# A nanobody against the edge of a helix and strand

The surface covered by this nanobody consisted mainly of a helix, the short loop after it and an adjoining strand. It offered a mixture of polar side chains, nonpolar patches and accessible backbone groups. It belonged to a dinitrogenase iron-molybdenum cofactor biosynthesis domain-containing protein from Spirochaetota, of which the sequence below may be a single domain.

Target: MIRAIATDDKLTVSKVFGRARYFAIFKGDDSEPTFLEGTYAAEHGAGTGAAALLAGQGVQEAIGPEFGPKAQEALIQVGIALTIAKAGTSFAELVQR

Starting nanobody: QVQLQESGGGLVQAGGSLRLSCAASGSTSSIYSMGWYRQAPGKEREFVAGISRSGLTLYADSVKGRFTISRDNDTVYLQMNSLKPEDTAVYYCAAFTVSGRDPITVKQYWGQGTQVTVSS

Here is the predicted structure of the unmutated complex.
């Protein structure tokens, strides 16, 4: 399973999904993610831009602190499941689940 | 249960156009969104375009300005203009339904695919 975790510090869940600095991409049981620059600088459409970006990576599950209505709609549109994890939750806690 | 039937693929010269269609049948009222993916030989399947029930459209950067997705009831269309050899792939229609709240689980339905070949 390919999972993406929204993050600002490459260690913990970000404060927001669509404006996250990075996405940590975990493939299968890999303990080390690859990091993808987020769409945080977009003037508008950051959530929809994030969804398209993650779809291009083959992501199946997006993990973030919350999803705005547009981001939620966009993620579902590309077939990505949505999982809420409290901002500040470490990656170690999430990948153990 | 949702069934998807693609049509409209074929061979076209670079710079040409094709229009793909995908008709959904079955429990179509449960469909949240539909879209198109493609897979070239030796490559992973990639997102091309999608349209939600609310009309939100999304495009891969590689097709923006050339492809247009639209929907009429339970049928979605992909108008592909200014085709390039790099667009050669099997194009799959997909439909997505949702359940749950945390997580929101997405169920995927796929068509059999239609070949698009763009000659140089």
């Amino acid at each position: 399973m390919i999972r993406a975790i929204a993050t600002d510090d490459k260690l913990t869940v970000s404060k927001v999904f669509g404006r996250a600095r990075y996405f940590a991409i975990f493939k299968g049981d890999d303990s080390e993610p690859t990091f993808l620059e987020g769409t945080y600088a977009a003037e508008h459409g950051a959530g929809t831009g994030a969804a398209a970006l993650l779809a291009g990576q083959g992501v199946q599950e997006a993990i973030g602190p919350e999803f705005g209505p547009k981001a939620q709609e966009a993620l579902i549109q590309v077939g990505i499941a949505l999982t809420i994890a409290k901002a500040g939750t470490s990656f170690a806690e999430l990948v153990q689940r | 249960q949702v069934q998807l039937q693609e049509s409209g693929g074929g061979l076209v010269q670079a710079g040409g156009s094709l229009r793909l269609s995908c008709a959904a049948s079955g429990s179509t009222s449960s469909i949240y969104s539909m879209g198109w993916y493609r897979q070239a030989p030796g490559k992973e399947r990639e997102f091309v375009a999608g349209i939600s029930r609310s009309g939100l459209t999304l495009y891969a950067d590689s097709v923006k300005g050339r492809f247009t997705i639209s929907r009429d009831n339970d049928t979605v269309y992909l108008q592909m203009n200014s085709l390039k050899p790099e667009d050669t792939a099997v194009y799959y229609c997909a439909a997505f339904t949702v359940s749950g709240r945390d997580p929101i689980t997405v169920k995927q339905y796929w068509g059999q695919g239609t070949q698009v070949t763009v000659s140089s």

Residues are numbered sequentially along each chain, without an antibody numbering scheme. All structures and binding effects described here were computed, not measured.

Initially, the nanobody's CDR1 and CDR2 loops lay against the target helix around E73, I76 and Q77, while CDR3 reached across target G79 to the strand at L82, T83 and I84. Each variant changed the nanobody and was compared with the baseline, the best design up to that point.

## L56I

L56I, in CDR2, was predicted to be deleterious. The leucine had rested against target T48, E73 and A74, with a backbone hydrogen bond to Q77. Isoleucine branches closer to the backbone and may have fitted less well, but the variant could not be placed reliably on the target.

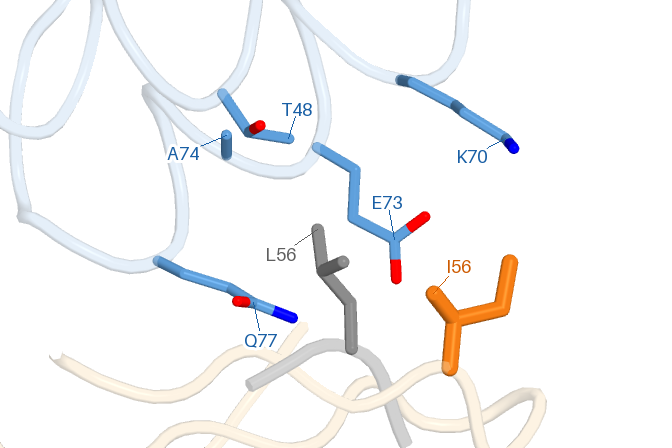
L56I near target T48, K70, E73, A74 and Q77, with the old side chain gray, the new one orange and target residues blue. In every panel, a dashed line is a polar contact in that particular model; the text counts only contacts that most of the models share.

## Y32W + D102P + P103L

Predicted binding was weaker with Y32W + D102P + P103L. In CDR1, Y32 had contacted target E73 and I76; in CDR3, D102 had hydrogen-bonded to the backbone of target I84, and P103 had met T83. Moving the proline could have reshaped CDR3, but the modelled complex was uncertain and no single change could be blamed.

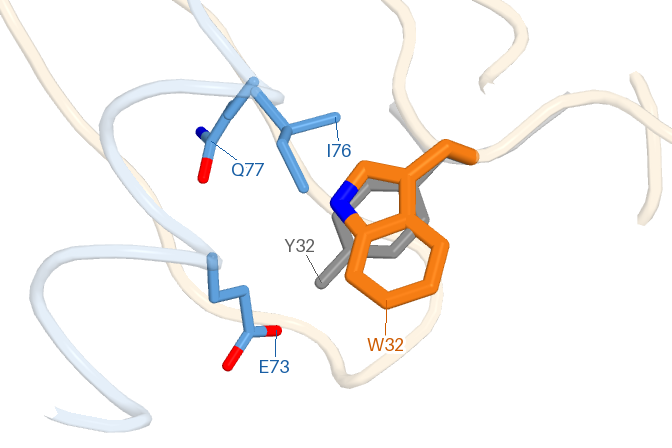
Y32W beside target E73, I76 and Q77.

## Y32R

Y32R was predicted to be deleterious. Arginine might seem a natural partner for the acidic target E73, but it replaced an aromatic ring that had covered both E73 and I76. No dependable binding geometry emerged to show where it went.

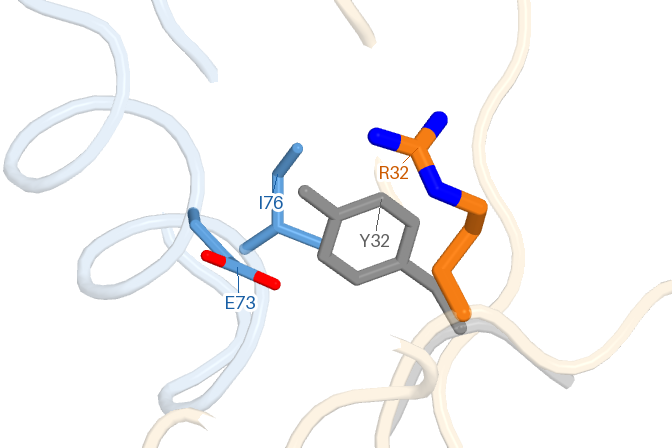
Y32R with target E73 and I76.

## F96V + V98Y

The CDR3 pair F96V + V98Y made predicted binding much stronger. F96 had lain against target Q77, V78 and G79, whereas the smaller valine met I76, which Y98 also touched, as V98 had. Nanobody G50 and Q108 lost hydrogen bonds to the target, though Q108 now rested on G79. Redistributing bulk may have seated the loop better, but neither change was tested alone. This variant became the baseline.

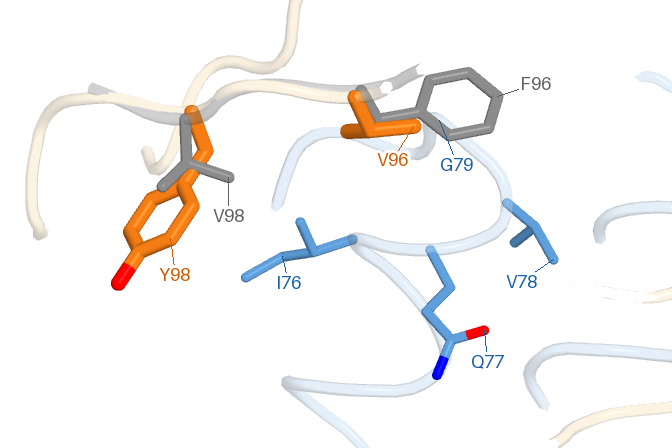
F96V + V98Y near target I76, Q77, V78 and G79.

## Y32I + L56I + V96L

Y32I + L56I + V96L was predicted to be strongly deleterious. The replaced residues had covered target E73 and I76, and although their successors were all hydrophobic, no convincing complex was obtained. L56I had already been unfavorable alone, but its share here was unknown.

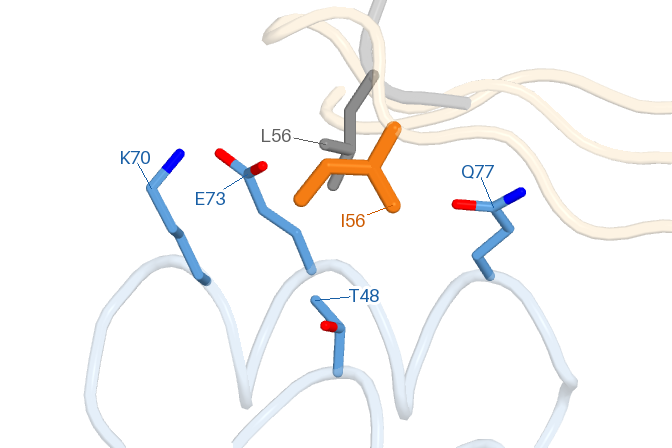
L56I among target T48, K70, E73 and Q77.

## P103G

With P103G, predicted binding was much weaker. The proline had lain against target T83, and the variant had no well-defined placement. Proline restricts the backbone while glycine frees it, so the ring may have helped hold CDR3 in shape along the target strand.

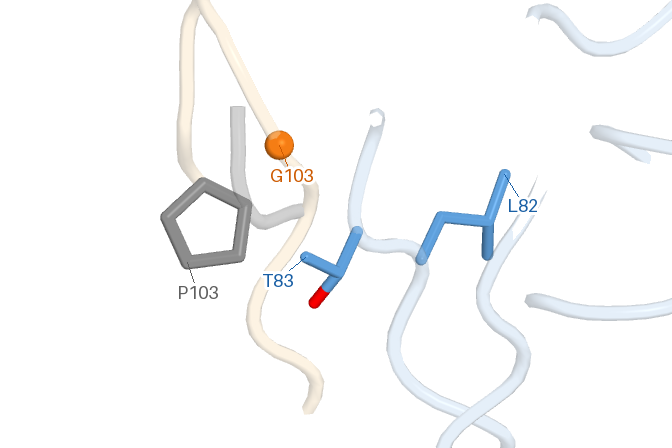
P103G next to target L82 and T83.

## Q108T

The CDR3 change Q108T was predicted to be deleterious. Glutamine had reached across to target G79, which the shorter threonine only grazed, suggesting that side-chain length mattered in this baseline.

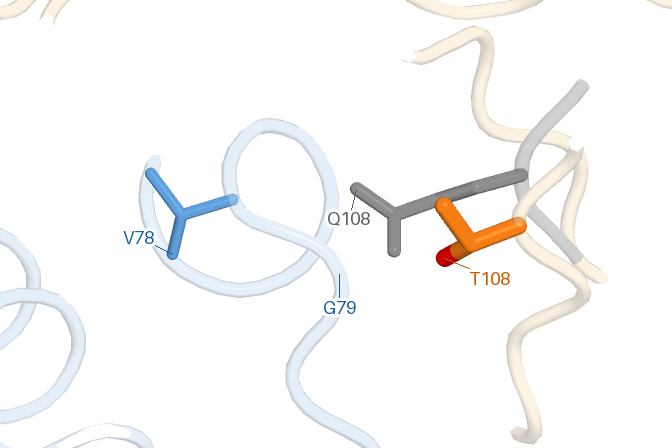
Q108T near target V78 and G79.

## D102N

D102N was predicted to be beneficial. Like aspartate, asparagine rested on target I84 and hydrogen-bonded to its backbone, so the contacts did not explain the gain. A neutral amide may be less costly to shield from water than a carboxylate beside this nonpolar residue. The change joined the baseline.

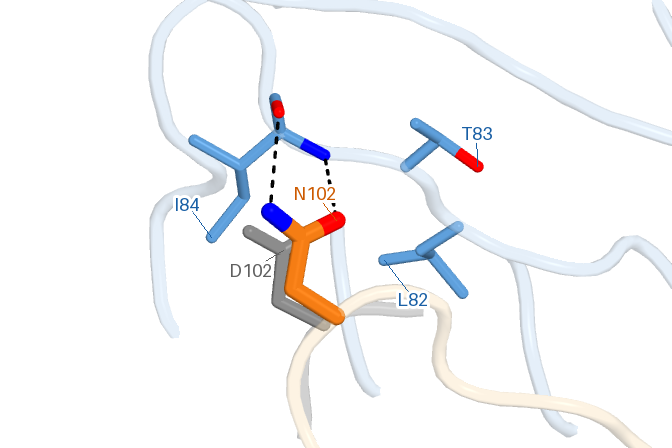
D102N alongside target L82, T83 and I84.

## I51H + N102M + P103M

Predicted binding became much weaker with I51H + N102M + P103M. In CDR2, the backbone hydrogen bond from I51 to target Q77 gave way to a glancing contact. M102 still met target I84, bonding backbone to backbone, while M103 brushed L82, T83 and R97. The lost bond or the lost proline could have contributed.

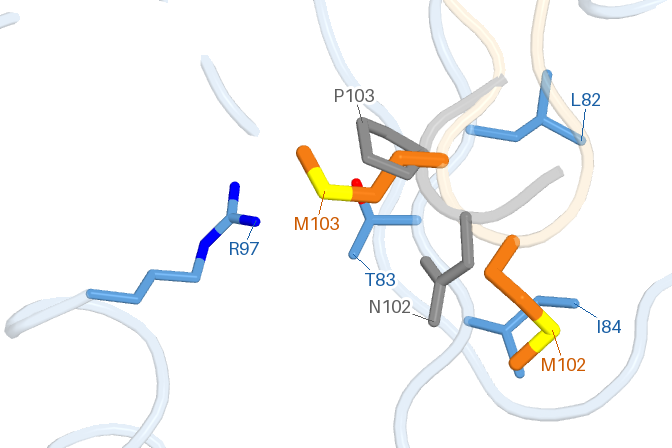
N102M + P103M with target L82, T83, I84 and R97.

## S52R

A strongly deleterious effect was predicted for S52R, in CDR2. Serine had fitted against target E73 and hydrogen-bonded to it, whereas the arginine variant found no reliable placement. Despite its complementary charge, arginine was probably too large for the space.

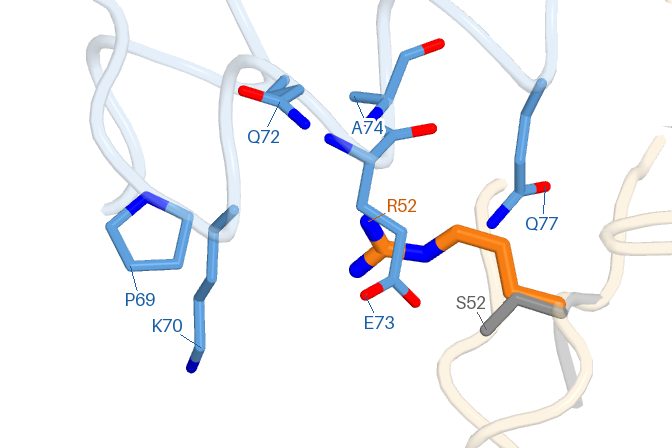
S52R laid onto the earlier design's pose, near target P69, K70, Q72, E73, A74 and Q77.

## I51V

I51V was predicted to be essentially neutral. Valine kept the hydrogen bond to target Q77, which came from the nanobody backbone and apparently tolerated a slightly smaller branched side chain. The baseline retained isoleucine.

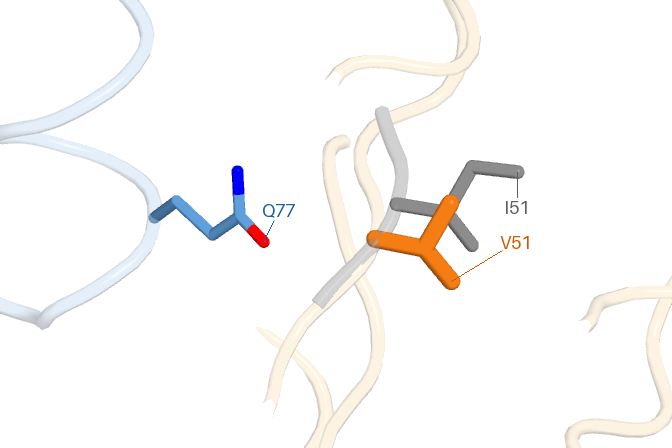
I51V beside target Q77.

## R101Y + P103A + I104L

In CDR3, R101Y + P103A + I104L gave much weaker predicted binding. Position 101 made no consistent contact before or after, and A103 lost the proline's light touch on the target strand. I104 had bridged target Q72, I76 and L82, pairing with the L82 backbone; leucine lay along A81, L82 and T83 without that bond. Nanobody S33 and G50 gained hydrogen bonds to target Q77 as I51 lost its own, which apparently did not compensate.

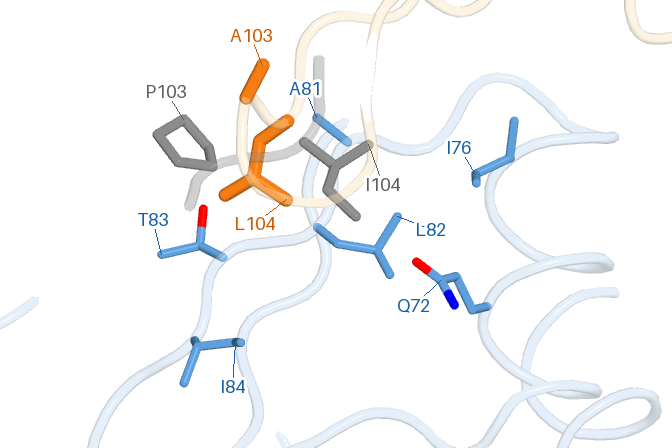
I104L + P103A near target Q72, I76, A81, L82, T83 and I84.

## S33F + L58R + N102D

S33F + L58R + N102D was predicted to be strongly deleterious. S33 in CDR1 and L58 in CDR2 had both touched target Q77, and L58 also A74. Larger residues may have crowded the helix, while N102D undid an earlier gain beside target I84. The complex was too uncertain to show either effect.

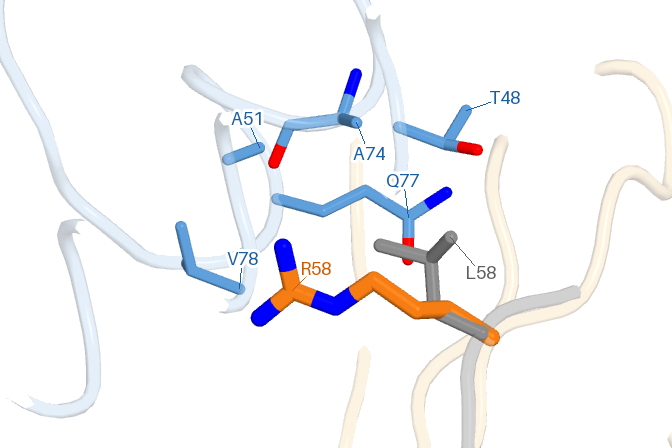
L58R laid onto the earlier design's pose, with target T48, A51, A74, Q77 and V78.

## V96K + T105N

Predicted binding was far weaker for the CDR3 pair V96K + T105N. V96 had lain against target I76, and T105 had only skimmed A81. With no trustworthy structure for the variant, neither the new charge nor the new amide could be held responsible.

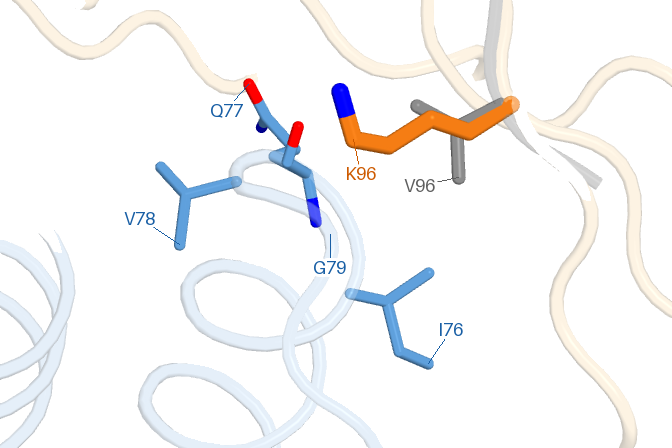
V96K laid onto the earlier design's pose, near target I76, Q77, V78 and G79.

## Y32P + L56N + Y98T

Y32P + L56N + Y98T was predicted to be deleterious. N56 added a hydrogen bond to target E73, and T98 stayed on I76. However, P32 left E73 and scarcely reached I76, nanobody I104 and V106 lost contact with I76, and I51 lost its bond to target Q77. Poorer nonpolar coverage may have outweighed the new bond.

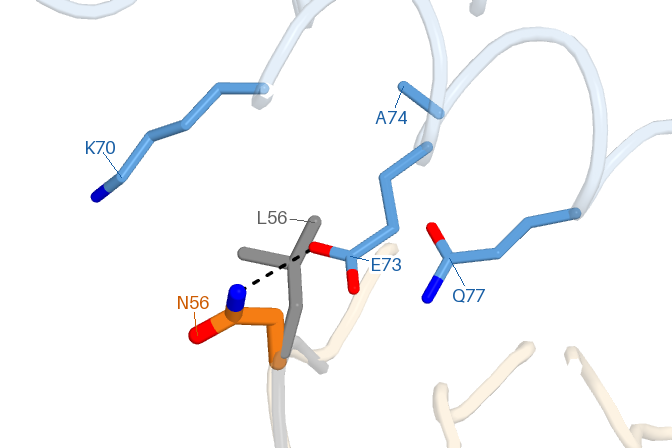
L56N with target K70, E73, A74 and Q77.

## S52D + N102I

S52D + N102I left predicted binding much weaker. Aspartate replaced the serine's hydrogen bond with a negative charge close to target E73, and nanobody Y32, S54 and L56 lost their interactions with that glutamate. I102 spread over target F67, L82, T83 and I84 but made no hydrogen bond to I84. Charge repulsion was a plausible cause, though not an isolated one.

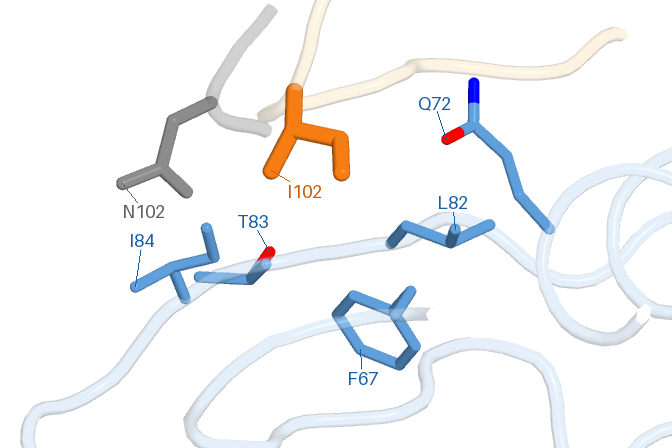
N102I among target F67, Q72, L82, T83 and I84.

## S52F + N102D + I104T

The prediction for S52F + N102D + I104T was strongly deleterious. Phenylalanine could not reproduce the serine's hydrogen bond to target E73, aspartate restored a charge beside I84, and threonine offered less nonpolar surface to I76 and L82. These remained possible explanations, since the binding geometry was unresolved.

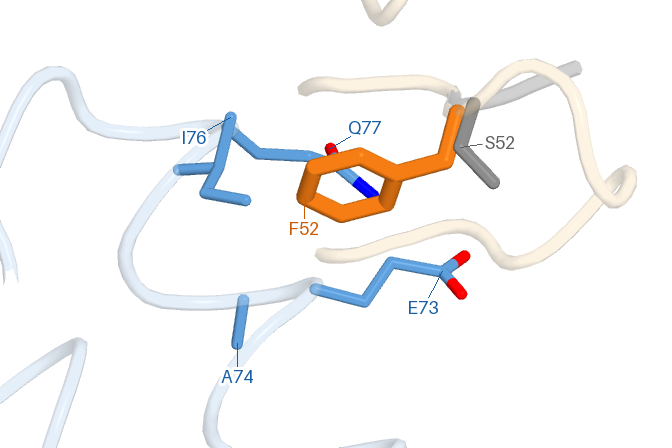
S52F laid onto the earlier design's pose, near target E73, A74, I76 and Q77.

## L56K

L56K made predicted binding much weaker. Lysine kept the contact with target E73 and the backbone bond to Q77, but formed no salt bridge. Nanobody V106 gained contact with target A81, while I51 lost its bond to Q77, S52 its close fit to E73 and S54 its bond to E73. Lysine seemed to unsettle the neighboring CDR2 interactions.

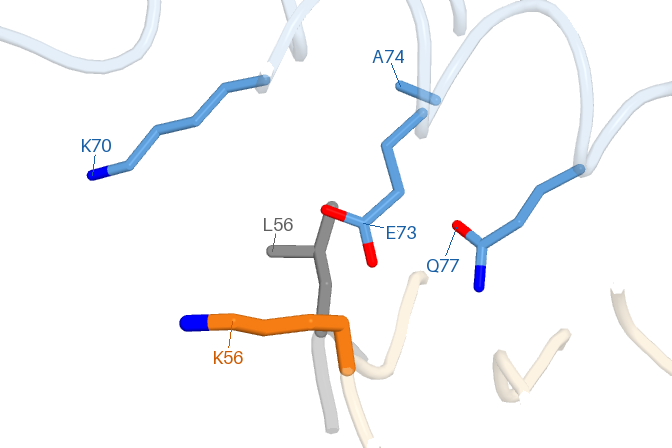
L56K beside target K70, E73, A74 and Q77.

## Y32R + V96K + Y98V

Y32R + V96K + Y98V was predicted to be beneficial. K96 exchanged contact with target I76 for a hydrogen bond to the backbone of Q77, near the helix end, where carbonyl groups can favor a positive charge. R32 and V98 both rested on I76, although R32 no longer met E73. Nanobody I104 left target Q72 and I76, and I51 lost its bond to Q77.

Y32R alone and V96K with T105N had both been unfavorable, so context evidently mattered. The smaller V98 may have made room for the long side chains, but this was not tested separately. The variant became the baseline.

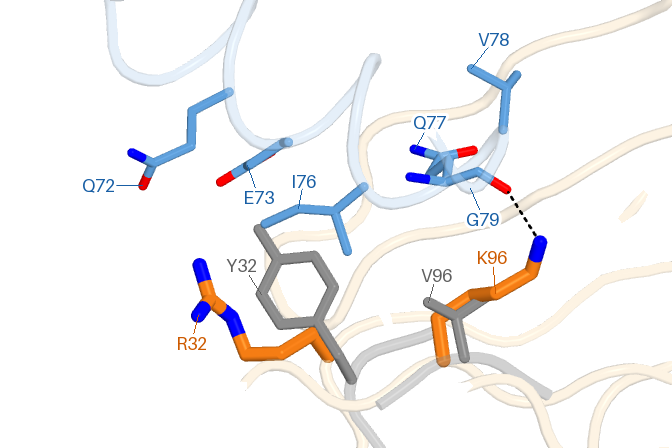
V96K + Y32R near target Q72, E73, I76, Q77, V78 and G79.

## The resulting design

That last variant was the best overall, with a confidently modelled interface and much stronger predicted binding than the start. Position 98 had returned to valine, leaving Y32R + F96K + D102N as the net changes.

Final nanobody: QVQLQESGGGLVQAGGSLRLSCAASGSTSSIRSMGWYRQAPGKEREFVAGISRSGLTLYADSVKGRFTISRDNDTVYLQMNSLKPEDTAVYYCAAKTVSGRNPITVKQYWGQGTQVTVSS

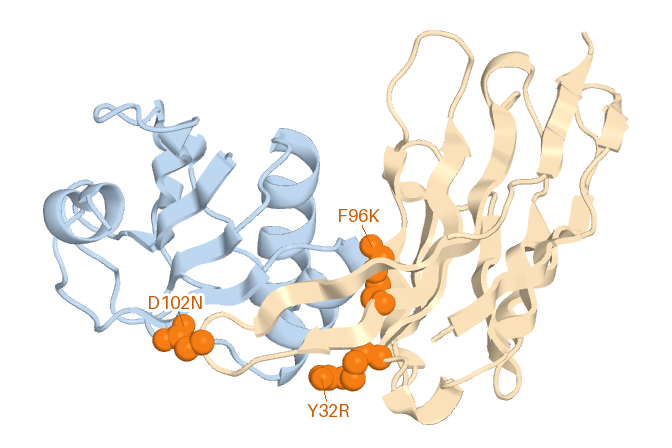
The final complex, with the target pale blue, the nanobody pale orange and side chains that differ from the start shown as orange spheres.

## What the target wants from a binder

Along the helix, the predictions favored small hydroxyl side chains at nanobody positions 52 and 54, hydrogen-bonded to target E73, with leucine at 56 beside them. Target I76 was covered by nanobody R32, V98 and V106, while L58 and framework F47 supplied nonpolar contacts to target A74 and V78. Lysine at nanobody position 96 reached the target Q77 backbone, but was favored only in combination with R32 and V98.

Along the strand, the predictions favored a neutral amide at nanobody position 102 against target I84, proline at 103, and isoleucine at 104 pairing with the target L82 backbone. The longer glutamine was preferred to threonine at nanobody position 108 when tested.

The predictions argued against bulky or acidic residues at nanobody position 52, against replacing L56 or P103, and against adding a positive charge merely because target E73 was near. An extra hydrogen bond or a broader contact at one position did not ensure stronger predicted binding when other interactions were lost.